Q: The target is a CxxH/CxxC protein of the BA_5709 family, from Thermoactinomycetaceae: MQFANQHPVWYACEEHIDLVIDEIVDRYSLPPVMERISPDTATEKQGCSWCGGVPRYQLEIDCADES

The starting binder is an antibody Fv, numbered sequentially along each chain: VH: QVQLQESGPGLVKPSETLSLTCTVSGGFISDDDDYWGWIRQPPGKGLEWIGSIYYDGTAYYNPSLKSRVTISVDTSKNQFSLKMNSMTAADTAVYYCARLRPLKTNSGRFYASYYIDYWGQGTLVTVSS VL: QSALTQPPSVSGAPGQRVAISCTGSSADFRRFLYVHWYQQLPRTAPKLLIYGSNQRASGVPDRFSGSQSGTSASLVITGLQPEDEADYFCQSNKFTPFTTVFGTGTKVTVL

Predicted complex (target, then binder):
């Protein structure tokens, strides 16, 4: 059994970020953390998890940063 | 250390366009993941968010005001601006500019929540003939 | 529909405890959106008091504390002082992380 955990990663465009956040909260009951995607790298990322369009944010579950 | 200062006319005629500018000092509009916003407060009343802008020009607006509001940014002057057309007496208020900062983790990522750490002094705008 | 609900006023004598509620729908809080609090002294701009639901801004006395549970957030002032007489506003985000919404405001009166 490997312990190489990859946390799920989501991508969201401006139009659908609220829907992507809702899906994460509904599934994991945890707040997502996010970062803005550079325009230079946006075409290298997966499309928006909701619509497949050009993403602006990358989201994940914050398992390492507990407040 | 960051300071925000509103400038613009204090009197606007009905149906005319309000134009305000916020000058930022002690920091850069182009820094980080901050948004730069406008909030208003009618005399004796509560606070209403008008809209916010990221330094790349991406803006978000209060849906109730969106049809008549435009926010813009000029990073070379370290300024951002508000235009609100079709002003009425109901728009008489103190107008504040503000810095909206994301709630950050130690890793530099952020939660989907923004708070205002710096407010301008506010400028009263009266709409009267 | 776009404002968080706060009591219009609360009062207390010096040294007492007052609490201010900030209530939204479950949709307002389901994204784990944090609540922030601002103090507005008479004839001044608001200033940040609490952010991230429970973190005090720099220079804020520890008699101010914040909490959040379910569809409600609370600001508590213990050891009430005359200088605490002000308006207090909660703030969060609604529908998207970029749509800012304020509470209706609470006037704190020190008797």
């Amino acid at each position: 059994m490997q312990f190489a955990n990859q946390h799920p990663v989501w991508y969201a465009c401006e139009e659908h970020i609220d829907l992507v956040i809702d899906e994460i909260v509904d599934r994991y009951s945890l707040p997502p953390v996010m970062e803005r995607i550079s325009p230079d790298t946006a075409t290298e990322k997966q499309g928006c998890s909701w619509c497949g369009g050009v993403p602006r944010y990358q989201l994940e579950i914050d398992c390492a940063d507990e407040s | 250390q960051v300071q925000l200062q509103e400038s613009g006319p204090g009197l606007v005629k009905p149906s005319e366009t309000l134009s305000l500018t916020c000058t930022v000092s002690g920091g850069f509009i182009s820094d980080d993941d901050d948004y730069w916003g406008w909030i208003r407060q009618p005399p004796g009343k509560g606070l209403e968010w008008i809209g916010s802008i990221y330094y790349d020009g991406t803006a978000y607006y209060n849906p109730s005001l969106k049809s008549r509001v435009t926010i813009s940014v000029d990073t070379s002057k370290n300024q951002f601006s508000l235009k609100m057309n079709s002003m009425t007496a109901a728009d008489t208020a103190v107008y504040y500019c503000a810095r909206l900062r994301p709630l950050k983790t130690n890793s530099g990522r952020f939660y989907a929540s923004y708070y205002i750490d710096y407010w301008g002094q506010g400028t009263l705008v009266t709409v009267s003939s | 529909q776009s404002a968080l609900t706060q009591p219009p006023s609360v009062s207390g004598a010096p040294g007492q405890r007052v609490a201010i509620s900030c209530t939204g729908s479950s949709a307002d809080f389901r994204r784990f959106l944090y609540v922030h609090w601002y103090q507005q002294l008479p004839r001044t701009a608001p200033k940040l008091l609490i952010y991230g639901s429970n973190q005090r801004a720099s220079g804020v006395p520890d008699r101010f504390s914040g909490s959040q549970s379910g569809t409600s957030a609370s600001l508590v002032i213990t050891g009430l002082q005359p200088e605490d007489e002000a308006d207090y506003f909660c703030q969060s985000n609604k529908f998207t992380p970029f749509t800012t919404v304020f509470g209706t405001g609470t006037k704190v009166t020190v008797l």

Where does it sit?

A: The heavy-chain loops meet target strand residues V33 to R36, R56 and Y57, plus loop residue E14. The light-chain loops cover a helical target surface including I17, D18, I21 and D22. All structures and outcomes here are computational estimates, not measurements.

Q: What does heavy-chain A112->V / light-chain R30->H do?

A: It is predicted to bind worse. In CDR-H3, valine extends alanine's contact with target M34 to I21 and P32, but in CDR-L1, histidine loses arginine's salt bridge to target D22. The added packing may not repay that loss. The start remains the running best.

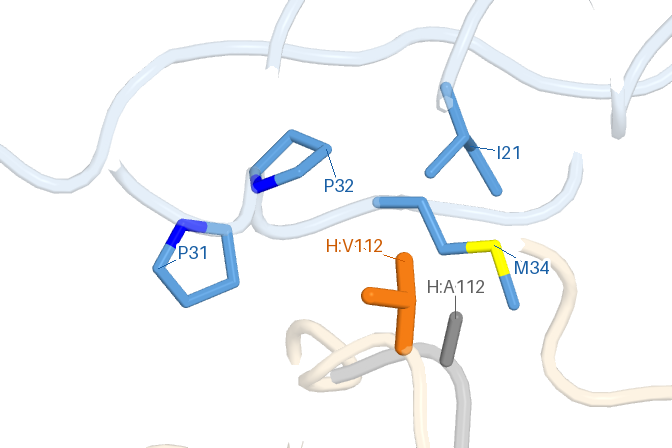
Heavy-chain A112->V, with the old side chain gray, the new one orange, and target I21, P32 and M34 blue. The close-ups each come from a single predicted structure, whose polar contacts are dashed; the text goes by what most predictions agree on, which may be fewer bonds.

Q: And heavy-chain D33->N / Y54->P?

A: The calculation disfavors it. Heavy-chain position 33, in CDR-H1, loses a glancing contact with target R36, while proline in CDR-H2 lies against R36 as tyrosine does. Removing negative charge near an arginine, or constraining the backbone, could be responsible.

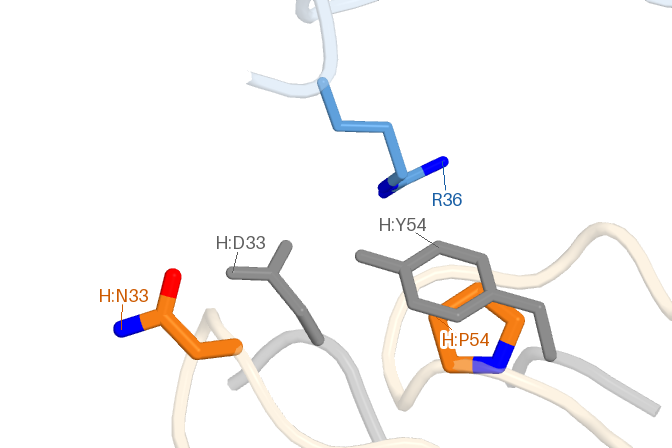
Heavy-chain D33->N / Y54->P beside target R36.

Q: What about heavy-chain T105->V / Y114->F, both in CDR-H3?

A: Predicted binding is stronger, making this the running best. Threonine only grazes target V33 and D62, whereas valine, similar in shape but nonpolar, settles against V33. Heavy-chain position 114 has no consistent target contact either way. The hydrophobic match is a plausible cause, though neither mutation is tested alone.

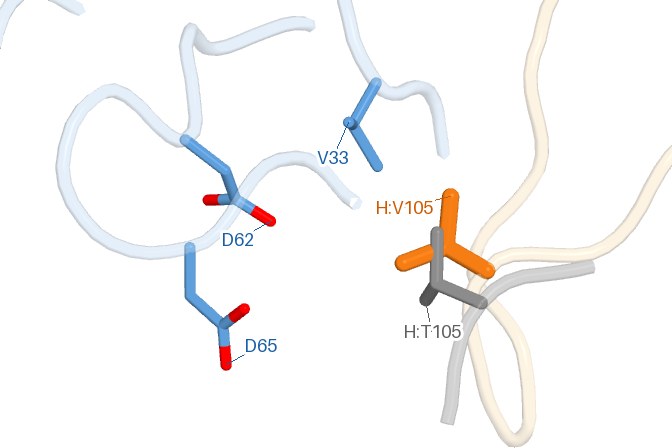
Heavy-chain T105->V near target V33 and D62.

Q: From there, how does heavy-chain V105->L / light-chain R31->V fare?

A: The modelled interaction gets weaker. Leucine keeps the contact with target V33, but the CDR-L1 valine gives up arginine's packing and salt bridge with target D22. That lost charge pair seems the likelier cost.

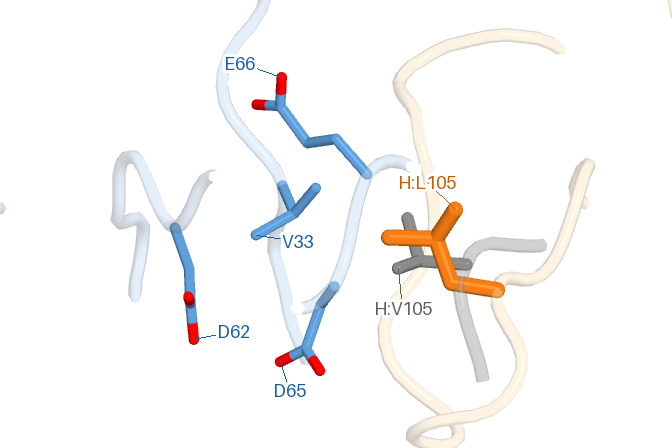
Heavy-chain V105->L near target V33 and D62.

Q: What happens with heavy-chain Y54->Q / D56->W in CDR-H2?

A: It is predicted to be damaging. Glutamine loses tyrosine's hydrogen bond and packing with target R36, and only skims E14 and Y57. Tryptophan reaches target R36 but cannot replace aspartate's salt bridge to target R56.

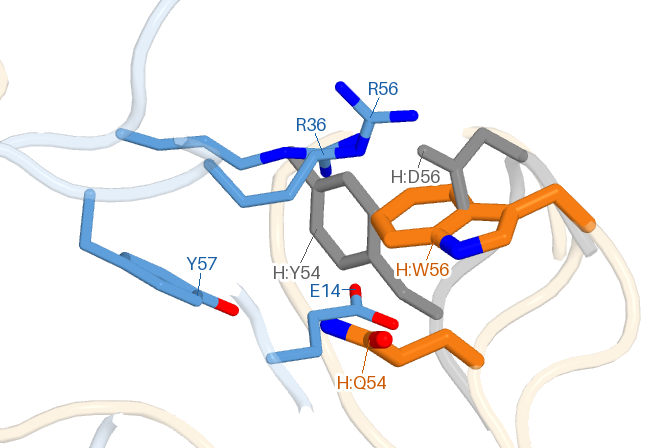
Heavy-chain Y54->Q / D56->W among target E14, R36, R56 and Y57.

Q: And heavy-chain G108->S / light-chain P97->Y?

A: This candidate is predicted to bind better and becomes the running best. In CDR-L3, proline rests on target I17 and I21. Tyrosine lies along D18, I21 and D22, with a backbone hydrogen bond to D18 and a hydrogen bond to D22. Its ring and hydroxyl plausibly suit this partly greasy, partly acidic helix. In CDR-H3, serine sits against target E35, which glycine only brushes, so either mutation may contribute.

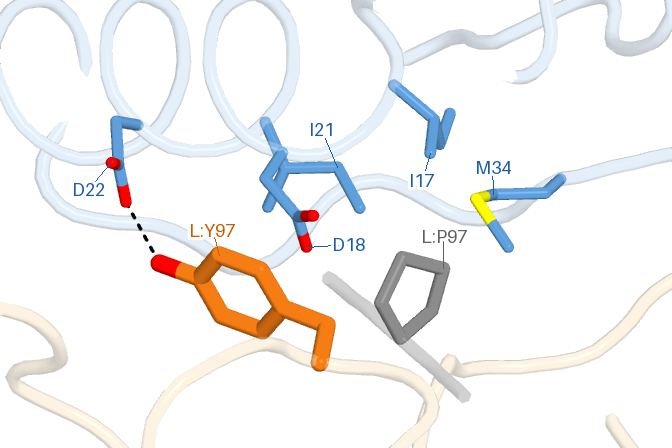
Light-chain P97->Y with target I17, D18, I21 and D22.

Q: How about heavy-chain Y60->K / R109->V?

A: Predicted binding is much weaker. In CDR-H2, tyrosine hydrogen-bonds to target E14, and lysine stays engaged there, adding a salt bridge. In CDR-H3, valine touches target V33 and E35 but forfeits arginine's salt bridge to D62. A new charge pair apparently need not compensate for what is removed.

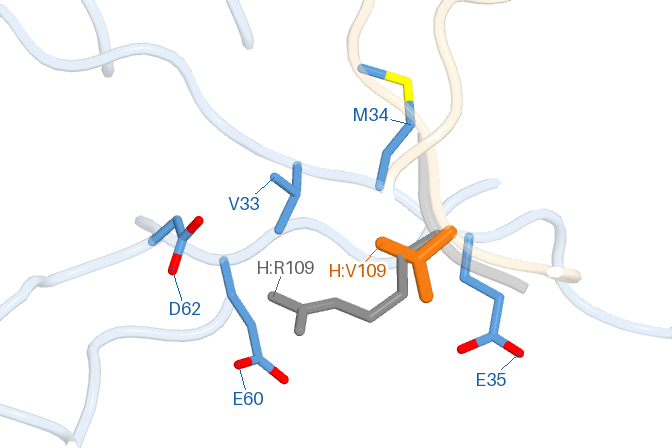
Heavy-chain R109->V near target V33, E35 and D62.

Q: What comes of heavy-chain F110->W / light-chain Y97->A?

A: The calculation strongly disfavors it. In CDR-H3, tryptophan keeps phenylalanine's backbone pairing with target M34 and its packing against M34 and Y57, but loses R36. Alanine retains only the backbone hydrogen bond to target D18, probably being too short to span the helix surface.

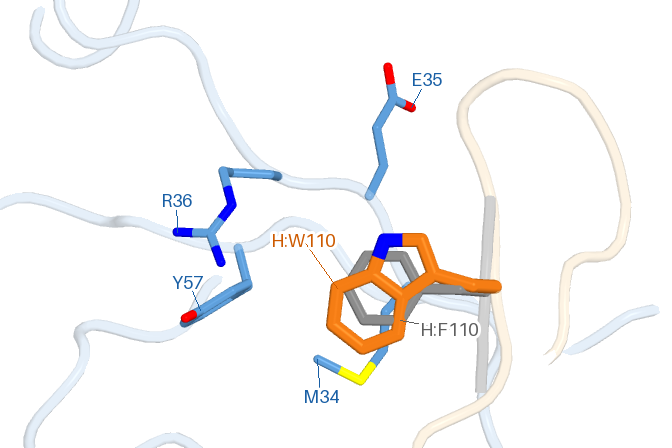
Heavy-chain F110->W with target M34, R36 and Y57.

Q: And heavy-chain Y111->V / A112->Y in CDR-H3?

A: It is predicted to bind far worse. Heavy-chain Y111 covers target P31, P32 and V33, a surface valine hardly reaches. The new tyrosine next door presses on target I21 and M34, which alanine just grazes, but moving the ring along the loop seems a poor exchange.

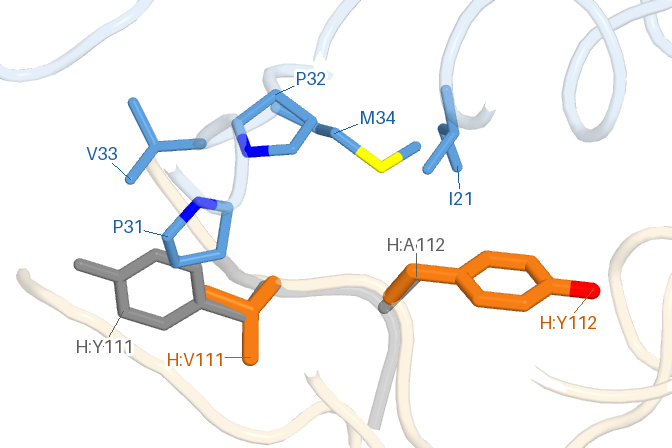
Heavy-chain Y111->V / A112->Y with target I21 and P31 to M34.

Q: What does heavy-chain Y35->R / light-chain Y97->D do?

A: The modelled interaction gets much weaker. In CDR-H1, arginine loses tyrosine's hydrogen bond and packing with target R36. Aspartate keeps only a faint contact with target D18. Like-charge repulsion may act at both sites, with arginine near target R36 and aspartate near target D18 and D22.

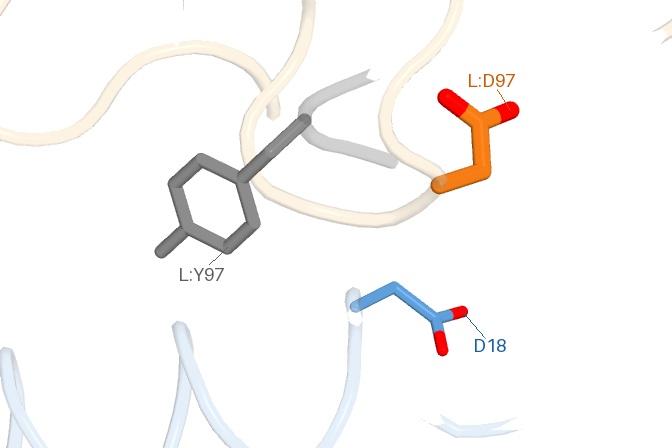
Light-chain Y97->D near target D18, with the old binder overlaid on the new pose.

Q: What about heavy-chain V105->L / light-chain Y97->A?

A: It is predicted to be very damaging. Leucine again preserves contact with target V33, while alanine again sheds the packing along the target helix and the hydrogen bond to D22. This points toward the tyrosine's importance, although leucine may have its own cost.

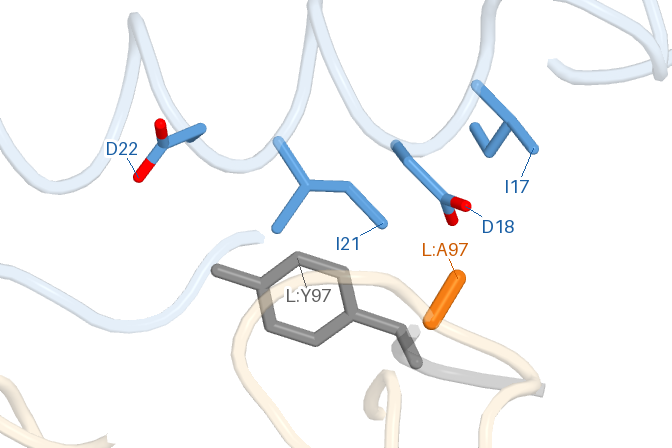
Light-chain Y97->A with target D18, I21 and D22.

Q: And heavy-chain T58->H / light-chain F32->M?

A: Predicted binding is far weaker. In CDR-H2, histidine touches target E14 just as threonine does, and light-chain position 32, in CDR-L1, has no stable target contact before or after. These contacts do not explain the drop. Light-chain Y97 loses its hold on target D22, so the effect may be indirect.

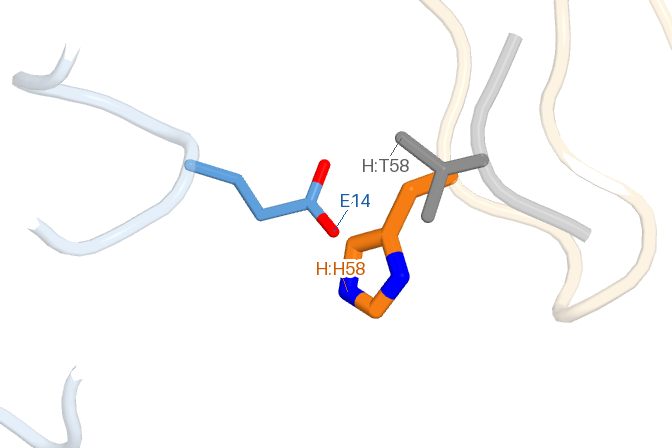
Heavy-chain T58->H beside target E14.

Q: How does heavy-chain S108->T / light-chain F98->L fare?

A: It is heavily disfavored by the calculation. Threonine maintains serine's contact with target E35. In CDR-L3, phenylalanine nestles against target I17, M34 and Y57, while leucine makes no lasting contact. Hydrophobicity without the ring's reach may be insufficient here.

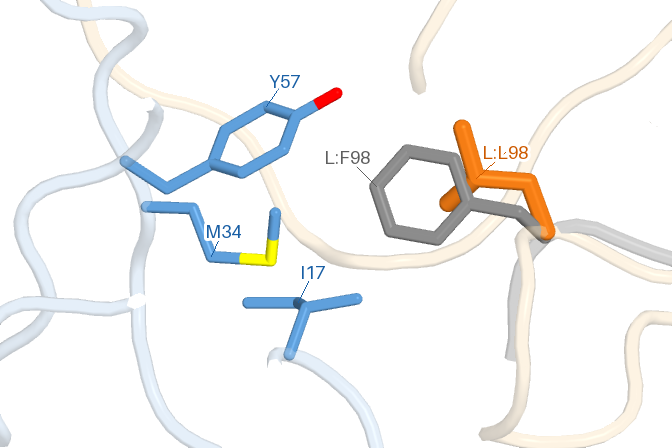
Light-chain F98->L with target I17, M34 and Y57.

Q: And heavy-chain Y54->F / light-chain F98->L?

A: This candidate is also predicted to bind much worse. Lacking the hydroxyl, heavy-chain F54 still leans on target R36 but loses the hydrogen bond. Leucine reaches target I17 but not M34 or Y57. The shared leucine is a likely cause, though it is never tested alone.

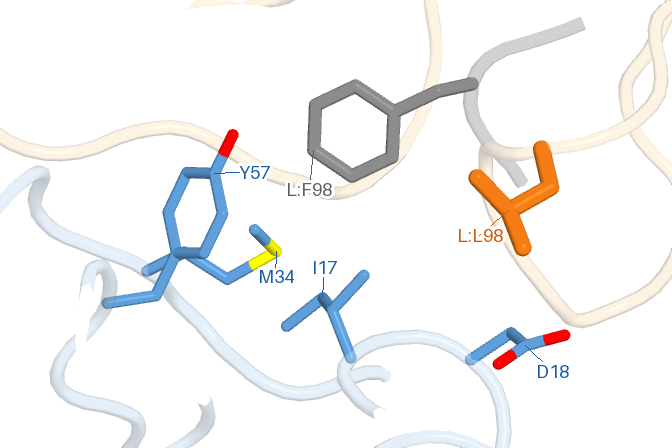
Light-chain F98->L among target I17, D18, M34 and Y57.

Q: What happens with heavy-chain P102->D / A112->M in CDR-H3?

A: The modelled interaction gets far weaker. Aspartate forms a salt bridge with target R36 where proline has no regular contact, and methionine meets target I21 and M34 more fully than alanine. However, light-chain Y97 loses packing with target D22, and light-chain F98 with target M34. Extra bulk or the missing proline may disturb the neighboring loop.

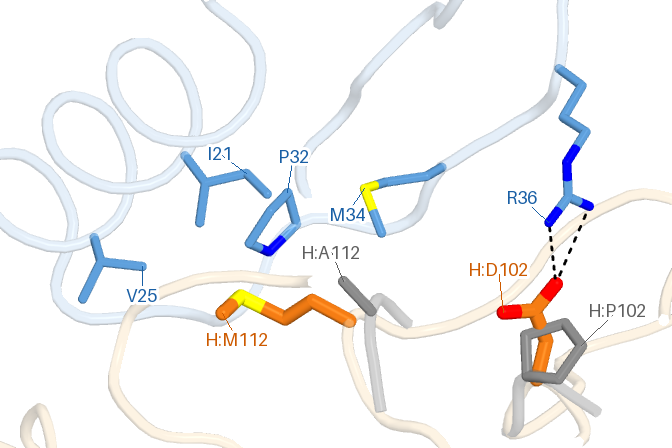
Heavy-chain P102->D / A112->M with target I21, M34 and R36.

Q: Which candidate is best overall?

A: The one carrying heavy-chain T105->V / G108->S / Y114->F and light-chain P97->Y, which is predicted to bind far better than the start, with a confidently modelled interface.

Its sequence is: VH: QVQLQESGPGLVKPSETLSLTCTVSGGFISDDDDYWGWIRQPPGKGLEWIGSIYYDGTAYYNPSLKSRVTISVDTSKNQFSLKMNSMTAADTAVYYCARLRPLKVNSSRFYASFYIDYWGQGTLVTVSS VL: QSALTQPPSVSGAPGQRVAISCTGSSADFRRFLYVHWYQQLPRTAPKLLIYGSNQRASGVPDRFSGSQSGTSASLVITGLQPEDEADYFCQSNKFTYFTTVFGTGTKVTVL

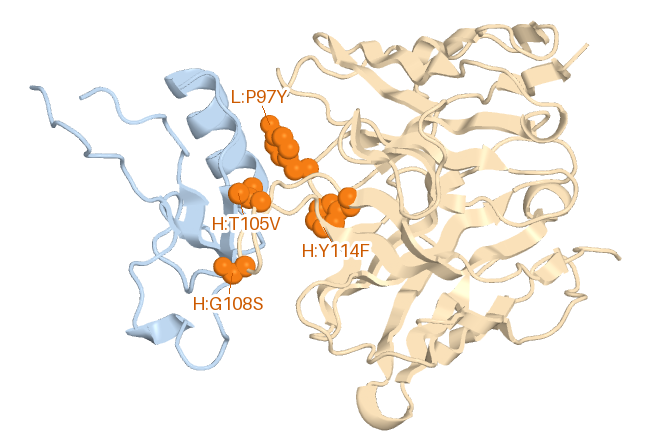
The final complex, with the target pale blue, the binder pale orange and side chains that differ from the start as orange spheres.

Q: So what does this target want from a binder?

A: The predictions favor aromatic coverage: light-chain Y97 along target D18, I21 and D22, light-chain F98 against target I17, M34 and Y57, and heavy-chain Y111 over target P31 to V33. Heavy-chain F110 pairs its backbone with target M34, while compact heavy-chain V105 and S108 fit along the same strand.

Around that core, they favor hydrogen-bonding tyrosines, with heavy-chain Y35 and Y54 at target R36 and heavy-chain Y60 at target E14. Complementary charges complete the site: heavy-chain D56 with target R56, heavy-chain R109 with target D62, and light-chain R31 with target D26.

Because the mutations come in pairs, individual roles are inferred. Still, the predictions argue against shrinking the contacting rings, removing salt bridges, placing like charges together or enlarging heavy-chain A112, even when the larger side chain adds contacts.